# Editing a minibinder against a Bacillaceae SMI1-KNR4 cell-wall protein

The binder covers a surface of the Bacillaceae SMI1-KNR4 cell-wall protein built mostly from loops, with a helical segment and parts of several strands. This surface mixes aromatic and aliphatic side chains with acidic groups and accessible backbone. The binder, a 92-residue miniprotein, meets it mainly through its first helix and the loop that follows.

Target sequence, possibly one domain of the protein: MVYKEILKKIHDTPTDYKFDKLIDSVIDEDSMLDGIPQDYINFLKEVGYGSVSDGYFMFYGGLIEADEIYDANDNPEIKNILLFGDNFSGDAIGFQTTNNWSIVEIWHEDLSIIPRDEKSFRELAERIFLREL

Starting binder: MSEDEELEEELFDQFEMAIKMLRGFPGVTSVEFLGEESEKVSEDEYVFEAEVEVNAPNEDGEYEEKYYRFERRVRLDGDEIERSFDYEEIER

Structure prediction before any mutation:
Amino acid sequence: MVYKEILKKIHDTPTDYKFDKLIDSVIDEDSMLDGIPQDYINFLKEVGYGSVSDGYFMFYGGLIEADEIYDANDNPEIKNILLFGDNFSGDAIGFQTTNNWSIVEIWHEDLSIIPRDEKSFRELAERIFLREL
Amino acid sequence: MSEDEELEEELFDQFEMAIKMLRGFPGVTSVEFLGEESEKVSEDEYVFEAEVEVNAPNEDGEYEEKYYRFERRVRLDGDEIERSFDYEEIER
Repeated sequence: MVYKEILKKIHDTPTDYKFDKLIDSVIDEDSMLDGIPQDYINFLKEVGYGSVSDGYFMFYGGLIEADEIYDANDNPEIKNILLFGDNFSGDAIGFQTTNNWSIVEIWHEDLSIIPRDEKSFRELAERIFLREL
Repeated sequence: MSEDEELEEELFDQFEMAIKMLRGFPGVTSVEFLGEESEKVSEDEYVFEAEVEVNAPNEDGEYEEKYYRFERRVRLDGDEIERSFDYEEIER
């Protein structure tokens, strides 16, 4: 198991970490995407989807296309981003598929795409669970 | 528009986007706003409410509509903004 420490936090503090498990058929669709980070697929399988604290961060039950949320006419590069979560205030985090699935933020005010420093989804998820985003 | 009205509009937009992003939950196919309200309740505090229809499959794989009331209270504390996000399922 990749996410033992995260699972312990969810178990020990369910009022702060409200997560539900996904069924395998839901995960299988994302797992077929070429290049998707394996540690993200492991997160969906082991942890699931849900929220950290009251409105701190939301992890989705799979990837969604950023242009379902944001208007690509304002920044065409968002078409290359698949989102896995948001901050409850309009800003989202996802993978930029055209840049080796590196982690980026989208800020809703101007649709700027801001690279994250984390080298993996796992590193980012652990920071979010520590509320250090 | 005044600075207070610009801030209220921006905070309201943030609230709406947070609800729209429920599209990221498993199986959700649509999120539709049925009614929205905003109110400046004091010099430092705003309340936003929305009634929302969410369409998602049930355990049998059949799509069903569920209705929610969302509420966000925003309080300004100097240079910081505190935000809540609460919801409850409702009947329509």

All structures and binding effects here are computed predictions, not measurements. Each step edits the parent, meaning the best design so far, and is compared with it.

## Step 1: Q14L

Q14L, in the binder's first helix, is predicted to be harmful. Gln14 lies against target Ser89, whereas the leucine variant cannot be placed reliably on the target. Leucine has no hydrogen-bonding group on its side chain and may suit this polar spot poorly. The parent is kept.

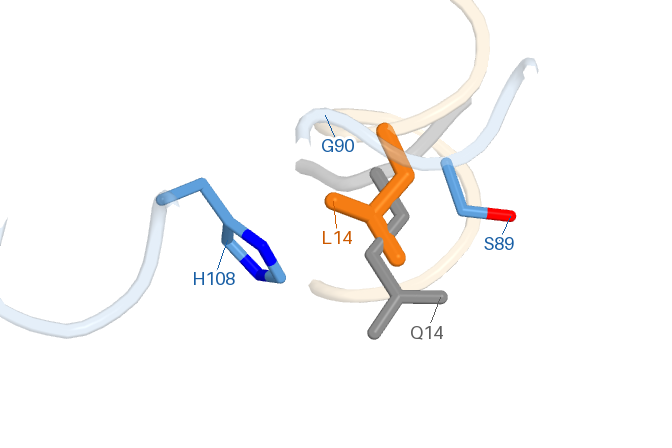
Q14L near target Ser89, Gly90 and His108, with the old side chain in gray, the new one in orange and target residues in blue. Each close-up shows one of several predicted models, with close polar atoms joined by dashes; the text follows the consensus of the predictions, so the two can differ.

## Step 2: R72M

With R72M, in the binder's third strand, the modelled interaction gets weaker. Arg72 hydrogen-bonds to the backbone of target Phe88, and methionine has no side-chain donor to replace it. That may explain the result, though the variant's binding geometry is uncertain. The edit is dropped.

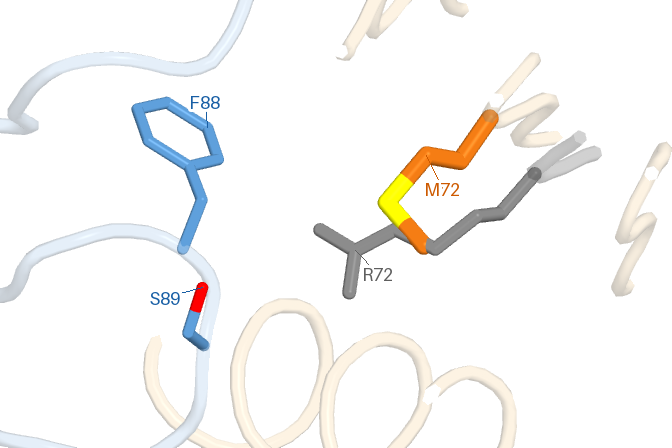
R72M beside target Phe88 and Ser89.

## Step 3: G24S

Predicted affinity falls with G24S. Binder Gly24, at the end of the first helix, makes a backbone-to-backbone hydrogen bond with target Gly61. No dependable arrangement emerges for the serine variant. So close an approach may leave little room for a side chain, and glycine stays.

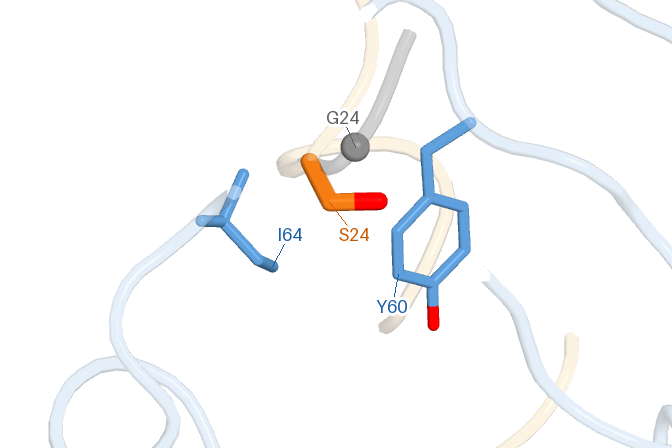
G24S with target Tyr60 and Ile64.

## Step 4: M21V

M21V is predicted to be harmless, leaving affinity about the same. Met21, in the binder's first helix, reaches target Ile69, Asp86 and Gly90, while the shorter valine meets target Tyr60. Binder Met17 picks up Ile69 and Asp86, which may compensate, but lets go of target His108. Binder Ala18 and Arg72 lose their contacts with target Phe88. The parent stands.

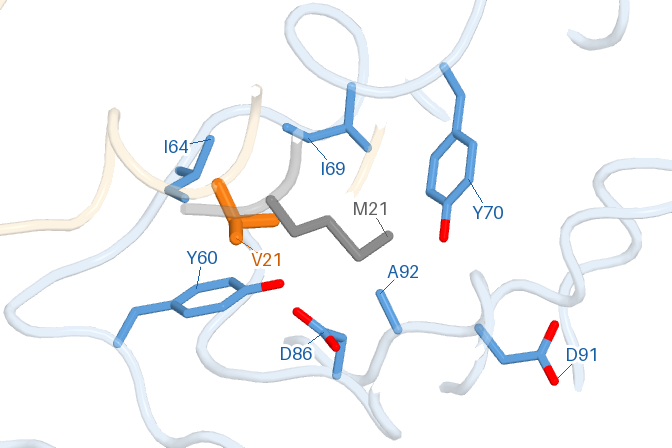
M21V among target Tyr60, Ile64, Ile69, Tyr70 and Asp86.

## Step 5: A18N and M21G

The variant combining A18N and M21G is expected to be a much weaker binder. In the parent's first helix, Ala18 rests against target Phe88, and Met21 against target Ile69, Asp86 and Gly90. The pair adds a polar amide and removes a hydrophobic side chain, and the complex becomes too uncertain to interpret. This step cannot separate the two effects, and neither edit is kept.

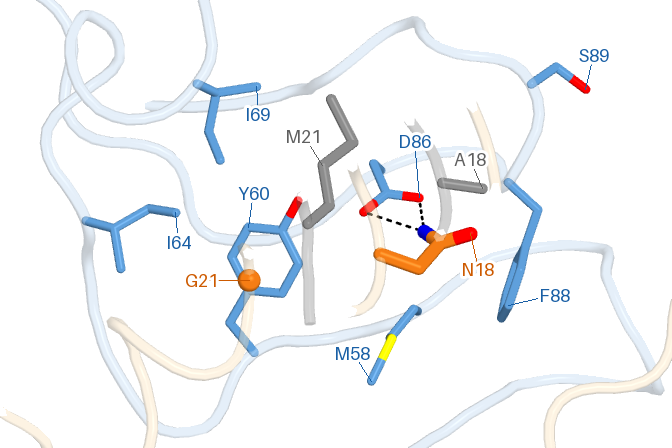
A18N and M21G near target Tyr60, Ile69, Asp86, Phe88 and Ser89.

## Step 6: R23Q

R23Q leaves predicted affinity essentially unchanged. Arg23, late in the binder's first helix, forms a salt bridge with target Glu68, whereas neutral glutamine only grazes target Ile64, Glu68 and Ile69. New contacts may offset the loss: binder Met21 reaches target Tyr60, and binder Arg83 hydrogen-bonds to target Ser89. Arginine is retained.

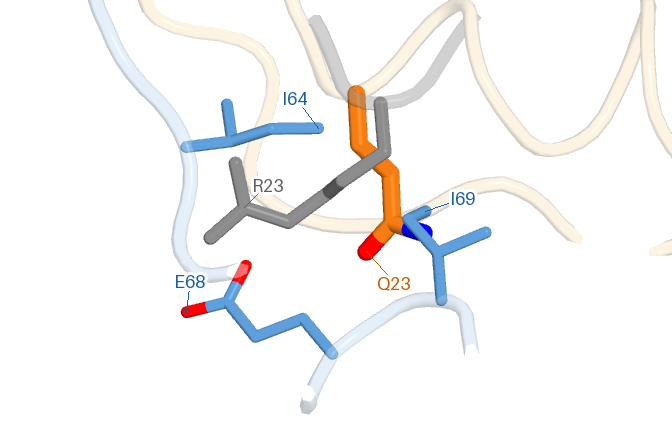
R23Q facing target Ile64, Glu68 and Ile69.

## Step 7: E10H

E10H is expected to reduce affinity. Glu10, earlier in the binder's first helix, hydrogen-bonds to target His108 but sits near the like charge of target Glu109. Histidine removes that negative charge, yet the variant has no well-defined position on the target. The hydrogen bond may be worth more than the repulsion costs. The parent remains.

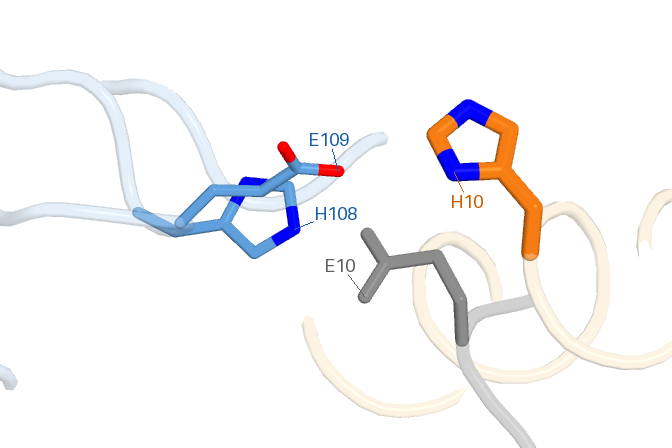
E10H next to target His108 and Glu109.

## Step 8: R23K

With R23K, the modelled interaction is about as strong as before. Lysine keeps the positive charge but only brushes target Ile64 and Glu68, without the salt bridge. Elsewhere, binder Arg72 settles against target Phe88, and binder Asp86 comes near the like charge of target Asp54. As with glutamine, the bridge appears dispensable in this parent, which is kept.

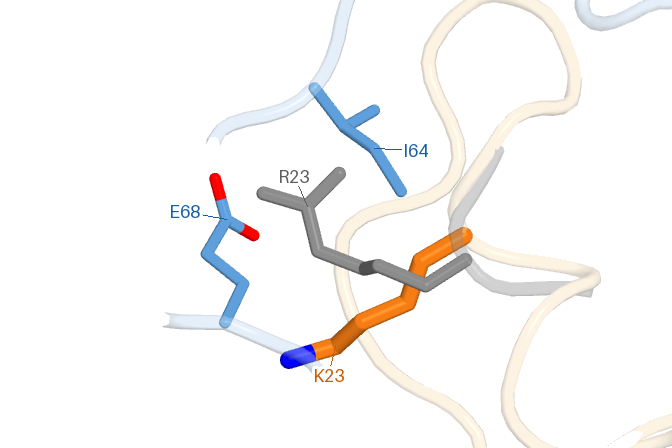
R23K alongside target Ile64 and Glu68.

## Step 9: M17I and A18N

Together, M17I and A18N are expected to enhance affinity. In the binder's first helix, Ile17 keeps methionine's contacts with target Tyr70, Gly90 and His108. Asn18 trades alanine's nonpolar contact with target Phe88 for a hydrogen bond to its backbone, while binder Arg72 loses its bond there.

Binder Gln14 gains a hydrogen bond to the backbone of target Ser89, and binder Arg23 adds contact with target Glu68, though binder Glu10 loses its bond to His108. Neither edit is tested alone, so the credit goes to the pair. This design becomes the parent.

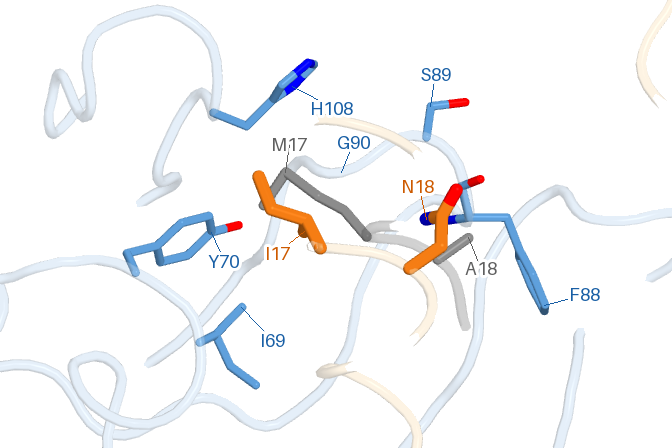
M17I and A18N with target Tyr70, Phe88, Ser89, Gly90 and His108.

## Step 10: D13T

Predicted affinity rises with D13T. Asp13, in the binder's first helix, has no lasting target contact, and threonine only skims target His108. Binder Glu10 regains its hydrogen bond to His108, while binder Met21 and Phe25 gain contact with target Tyr60 and Tyr49, respectively. Lost are the links from binder Gln14 to the target Ser89 backbone, binder Ile17 to target Tyr70, and Met21 to target Gly90.

These trades do not clearly explain the gain, although removing a negative charge near Glu10 may help indirectly. The edit is carried forward.

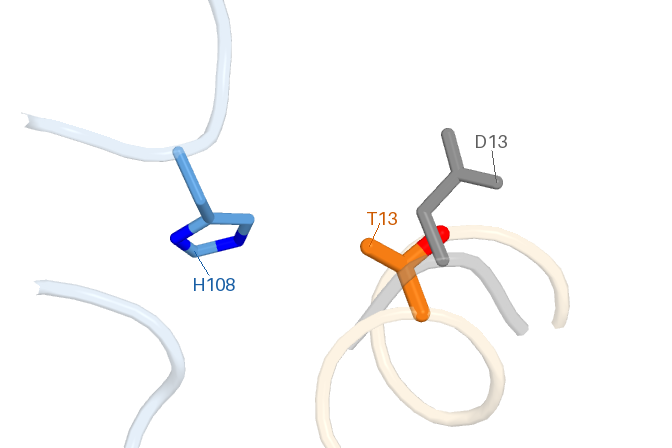
D13T near target His108.

## Step 11: M21G

M21G on its own is predicted to be very harmful. Binder Met21 lies against target Tyr60, Ile69 and Asp86, which glycine hardly reaches. Binder Asn18 also loses its bond to target Phe88, although binder Ile17 recovers target Tyr70. Since valine is tolerated in step 4, the likely problems are an unfilled space and a more flexible helix. The edit is discarded.

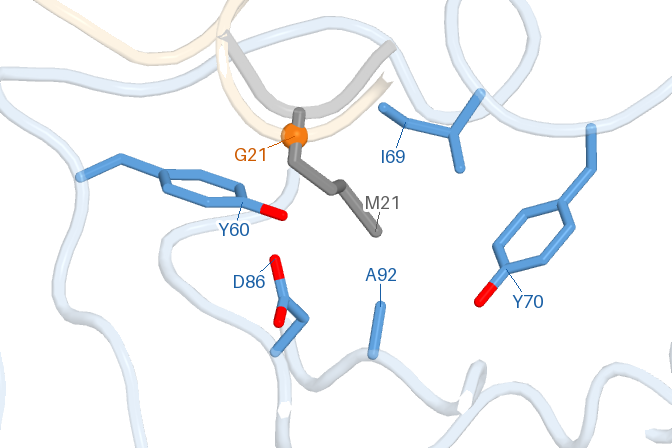
M21G amid target Tyr60, Ile69, Tyr70, Asp86 and Ala92.

## Step 12: F25H

The modelled interaction gets much weaker with F25H. Phe25, in the loop after the binder's first helix, sits against target Tyr49 and Met58, while histidine keeps only a faint contact with Met58. Contacts also shift along the helix, with binder Gln14 moving from target Ser89 to His108. The smaller, more polar ring probably covers this hydrophobic patch poorly. Phenylalanine stays.

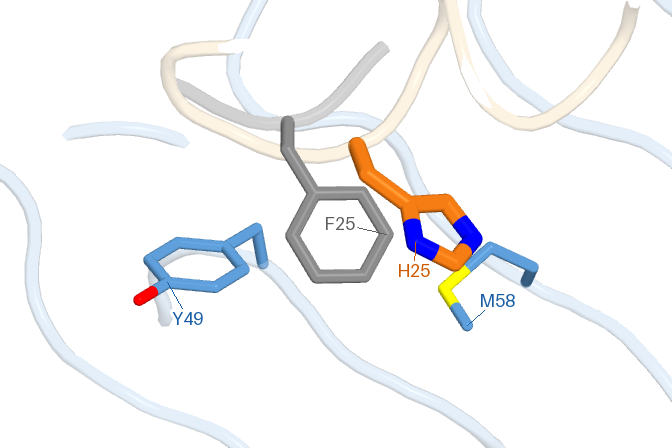
F25H beside target Tyr49 and Met58.

## Step 13: R23G

R23G is expected to reduce affinity sharply. In this parent, binder Arg23 lies along target Ile64 and Glu68 and forms the salt bridge, whereas glycine makes only marginal contact with Ile64. Glutamine and lysine give up the bridge harmlessly in an earlier parent, so lost bulk or helix stability may matter more than charge. The parent is unchanged.

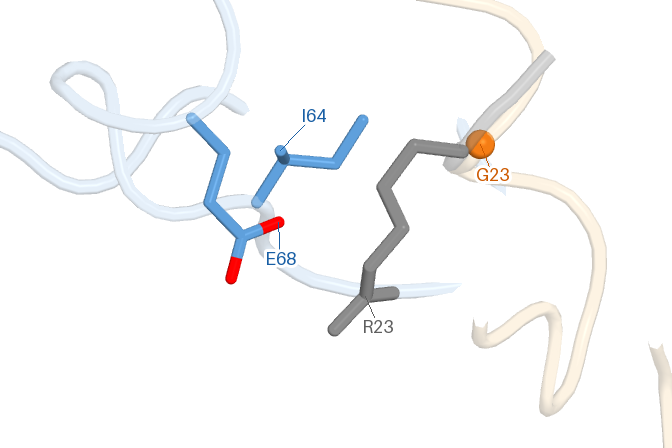
R23G with target Ile64 and Glu68.

## Step 14: E10S and Q14K

E10S with Q14K produces a large fall in predicted affinity. Binder Ser10 has no steady target contact, forfeiting glutamate's hydrogen bond to target His108. Binder Lys14 keeps glutamine's contact with target Ser89 and also reaches His108. Among other shifts, binder Asn18 moves its backbone bond from target Phe88 to Gly90. The result fits step 7, but neither edit can be blamed alone, and both are dropped.

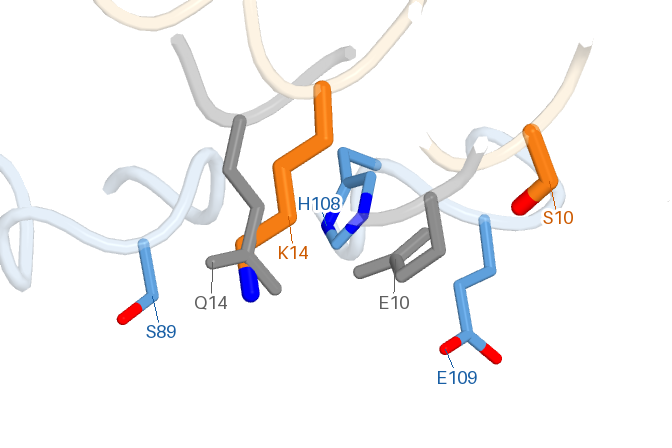
E10S and Q14K near target Ser89, His108 and Glu109.

## Step 15: I17Q

The I17Q variant is expected to be a far weaker binder. Binder Ile17 sits against target Gly90 and His108, and with glutamine the model yields no trustworthy placement. Methionine and isoleucine both offer nonpolar surface here, so partly burying an amide is plausibly the cost. The edit is not kept.

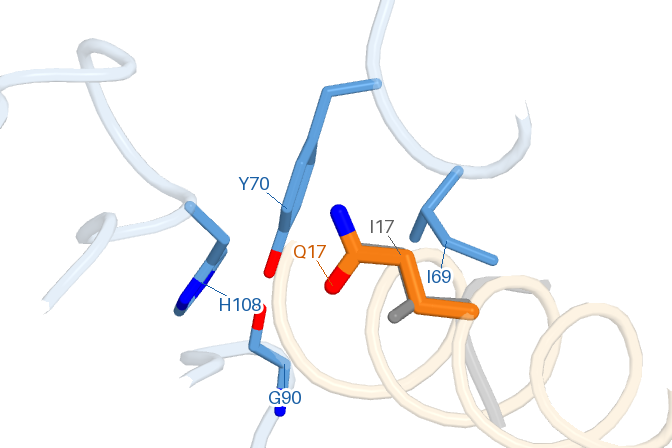
I17Q among target Ile69, Tyr70, Gly90 and His108.

## Step 16: G24R

G24R is predicted to be strongly harmful. Binder Arg24 preserves the backbone bond to target Gly61 and adds contacts with target Met58 and Tyr60. However, binder Phe25 loses target Tyr49 and Met58, and binder Arg23 loses close contact with target Glu68. Together with the serine result, this suggests that a side chain here crowds the interface. Glycine is retained.

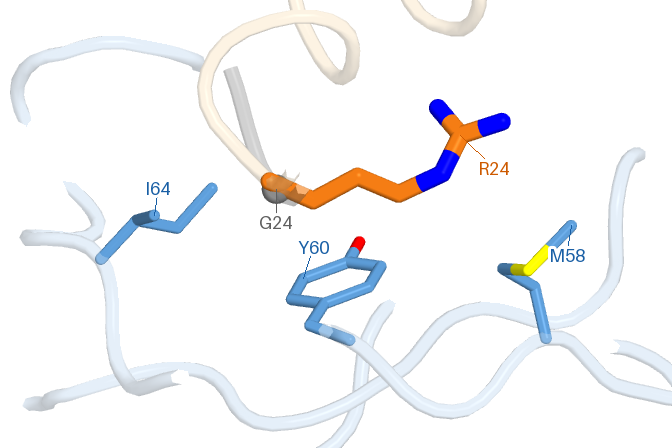
G24R near target Met58, Tyr60 and Ile64.

## Step 17: I17L

With I17L, the modelled interaction gets stronger. Binder Leu17 keeps isoleucine's contacts with target Gly90 and His108 and adds target Tyr70, while binder Met21 regains Gly90. Leucine is similarly hydrophobic but branches farther from the backbone, which may improve its reach and suits a helix better. This variant becomes the parent.

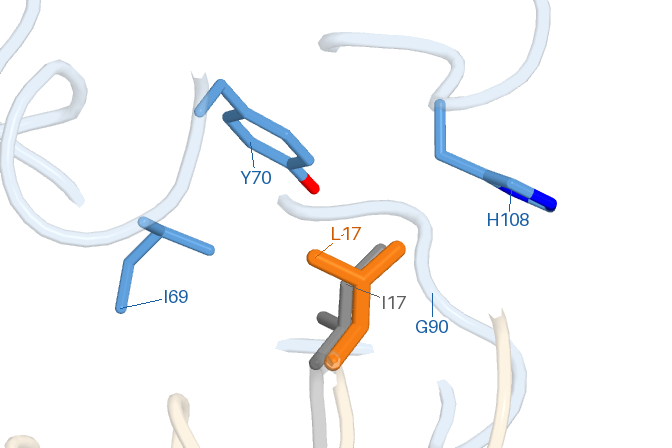
I17L with target Ile69, Tyr70, Gly90 and His108.

## Step 18: M21G

Applied to the parent carrying Leu17, M21G lowers predicted affinity. Binder Met21 contacts target Ile69, Asp86 and Gly90, whereas glycine only skirts target Tyr60, Ile69 and Asp86. The penalty is milder than in step 11, but the space apparently still needs filling. Methionine stays.

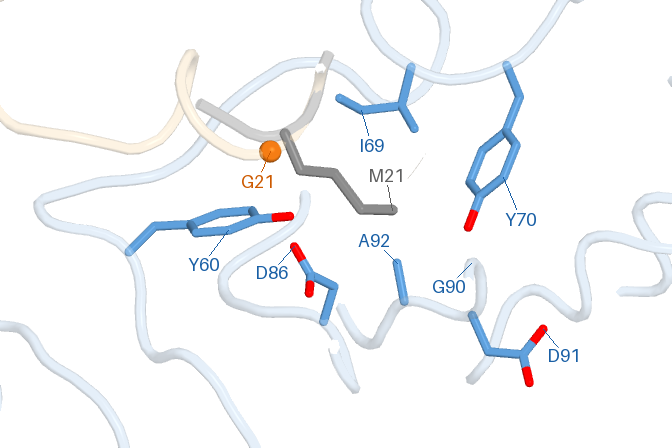
M21G near target Tyr60, Ile69, Asp86 and Gly90.

## The final design

The best design comes from step 17 and differs from the start by D13T, M17L and A18N. It is expected to be a much stronger binder than the starting design, and its interface is modelled with confidence.

Final binder: MSEDEELEEELFTQFELNIKMLRGFPGVTSVEFLGEESEKVSEDEYVFEAEVEVNAPNEDGEYEEKYYRFERRVRLDGDEIERSFDYEEIER

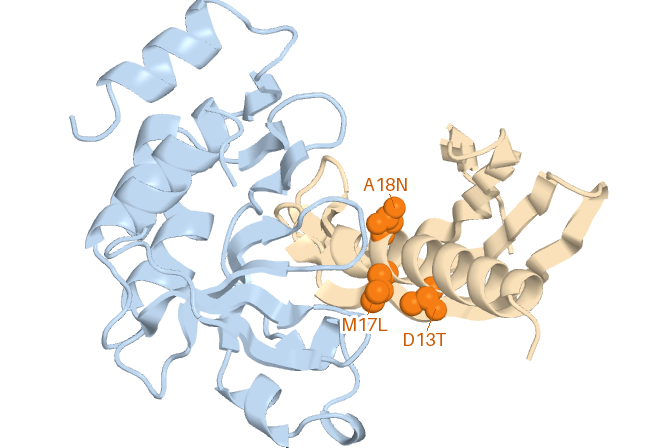
The whole final complex, with the target in pale blue, the binder in pale orange and side chains that differ from the start as orange spheres.

## What this target wants from a binder

The predictions favor nonpolar side chains at three binder positions. Position 17 does best with leucine, against target Tyr70, Gly90 and His108. Position 21 needs hydrophobic bulk near target Ile69, Asp86 and Gly90, with methionine and valine comparable in the starting design. Position 25 prefers phenylalanine over target Met58. Binder Lys20 and Pro26, never edited, add contacts with target Ile69 and with target Leu22, Tyr49 and Gly61, respectively.

Around these, the predictions favor binder Gly24 for its close approach to target Gly61, binder Glu10 bonded to target His108, and binder Gln14 beside target Ser89. Binder Asn18 bonds to the target Phe88 backbone, though its benefit is seen only together with an edit at position 17. Threonine is preferred to aspartate at binder position 13. Binder position 23, by target Glu68, accepts long polar side chains, with a salt bridge apparently optional.

On the binder, the predictions argue against glycine at 21 or 23, a side chain at 24, glutamine at 17, histidine at 10 or 25, leucine at 14 and, at least in the starting design, methionine at 72.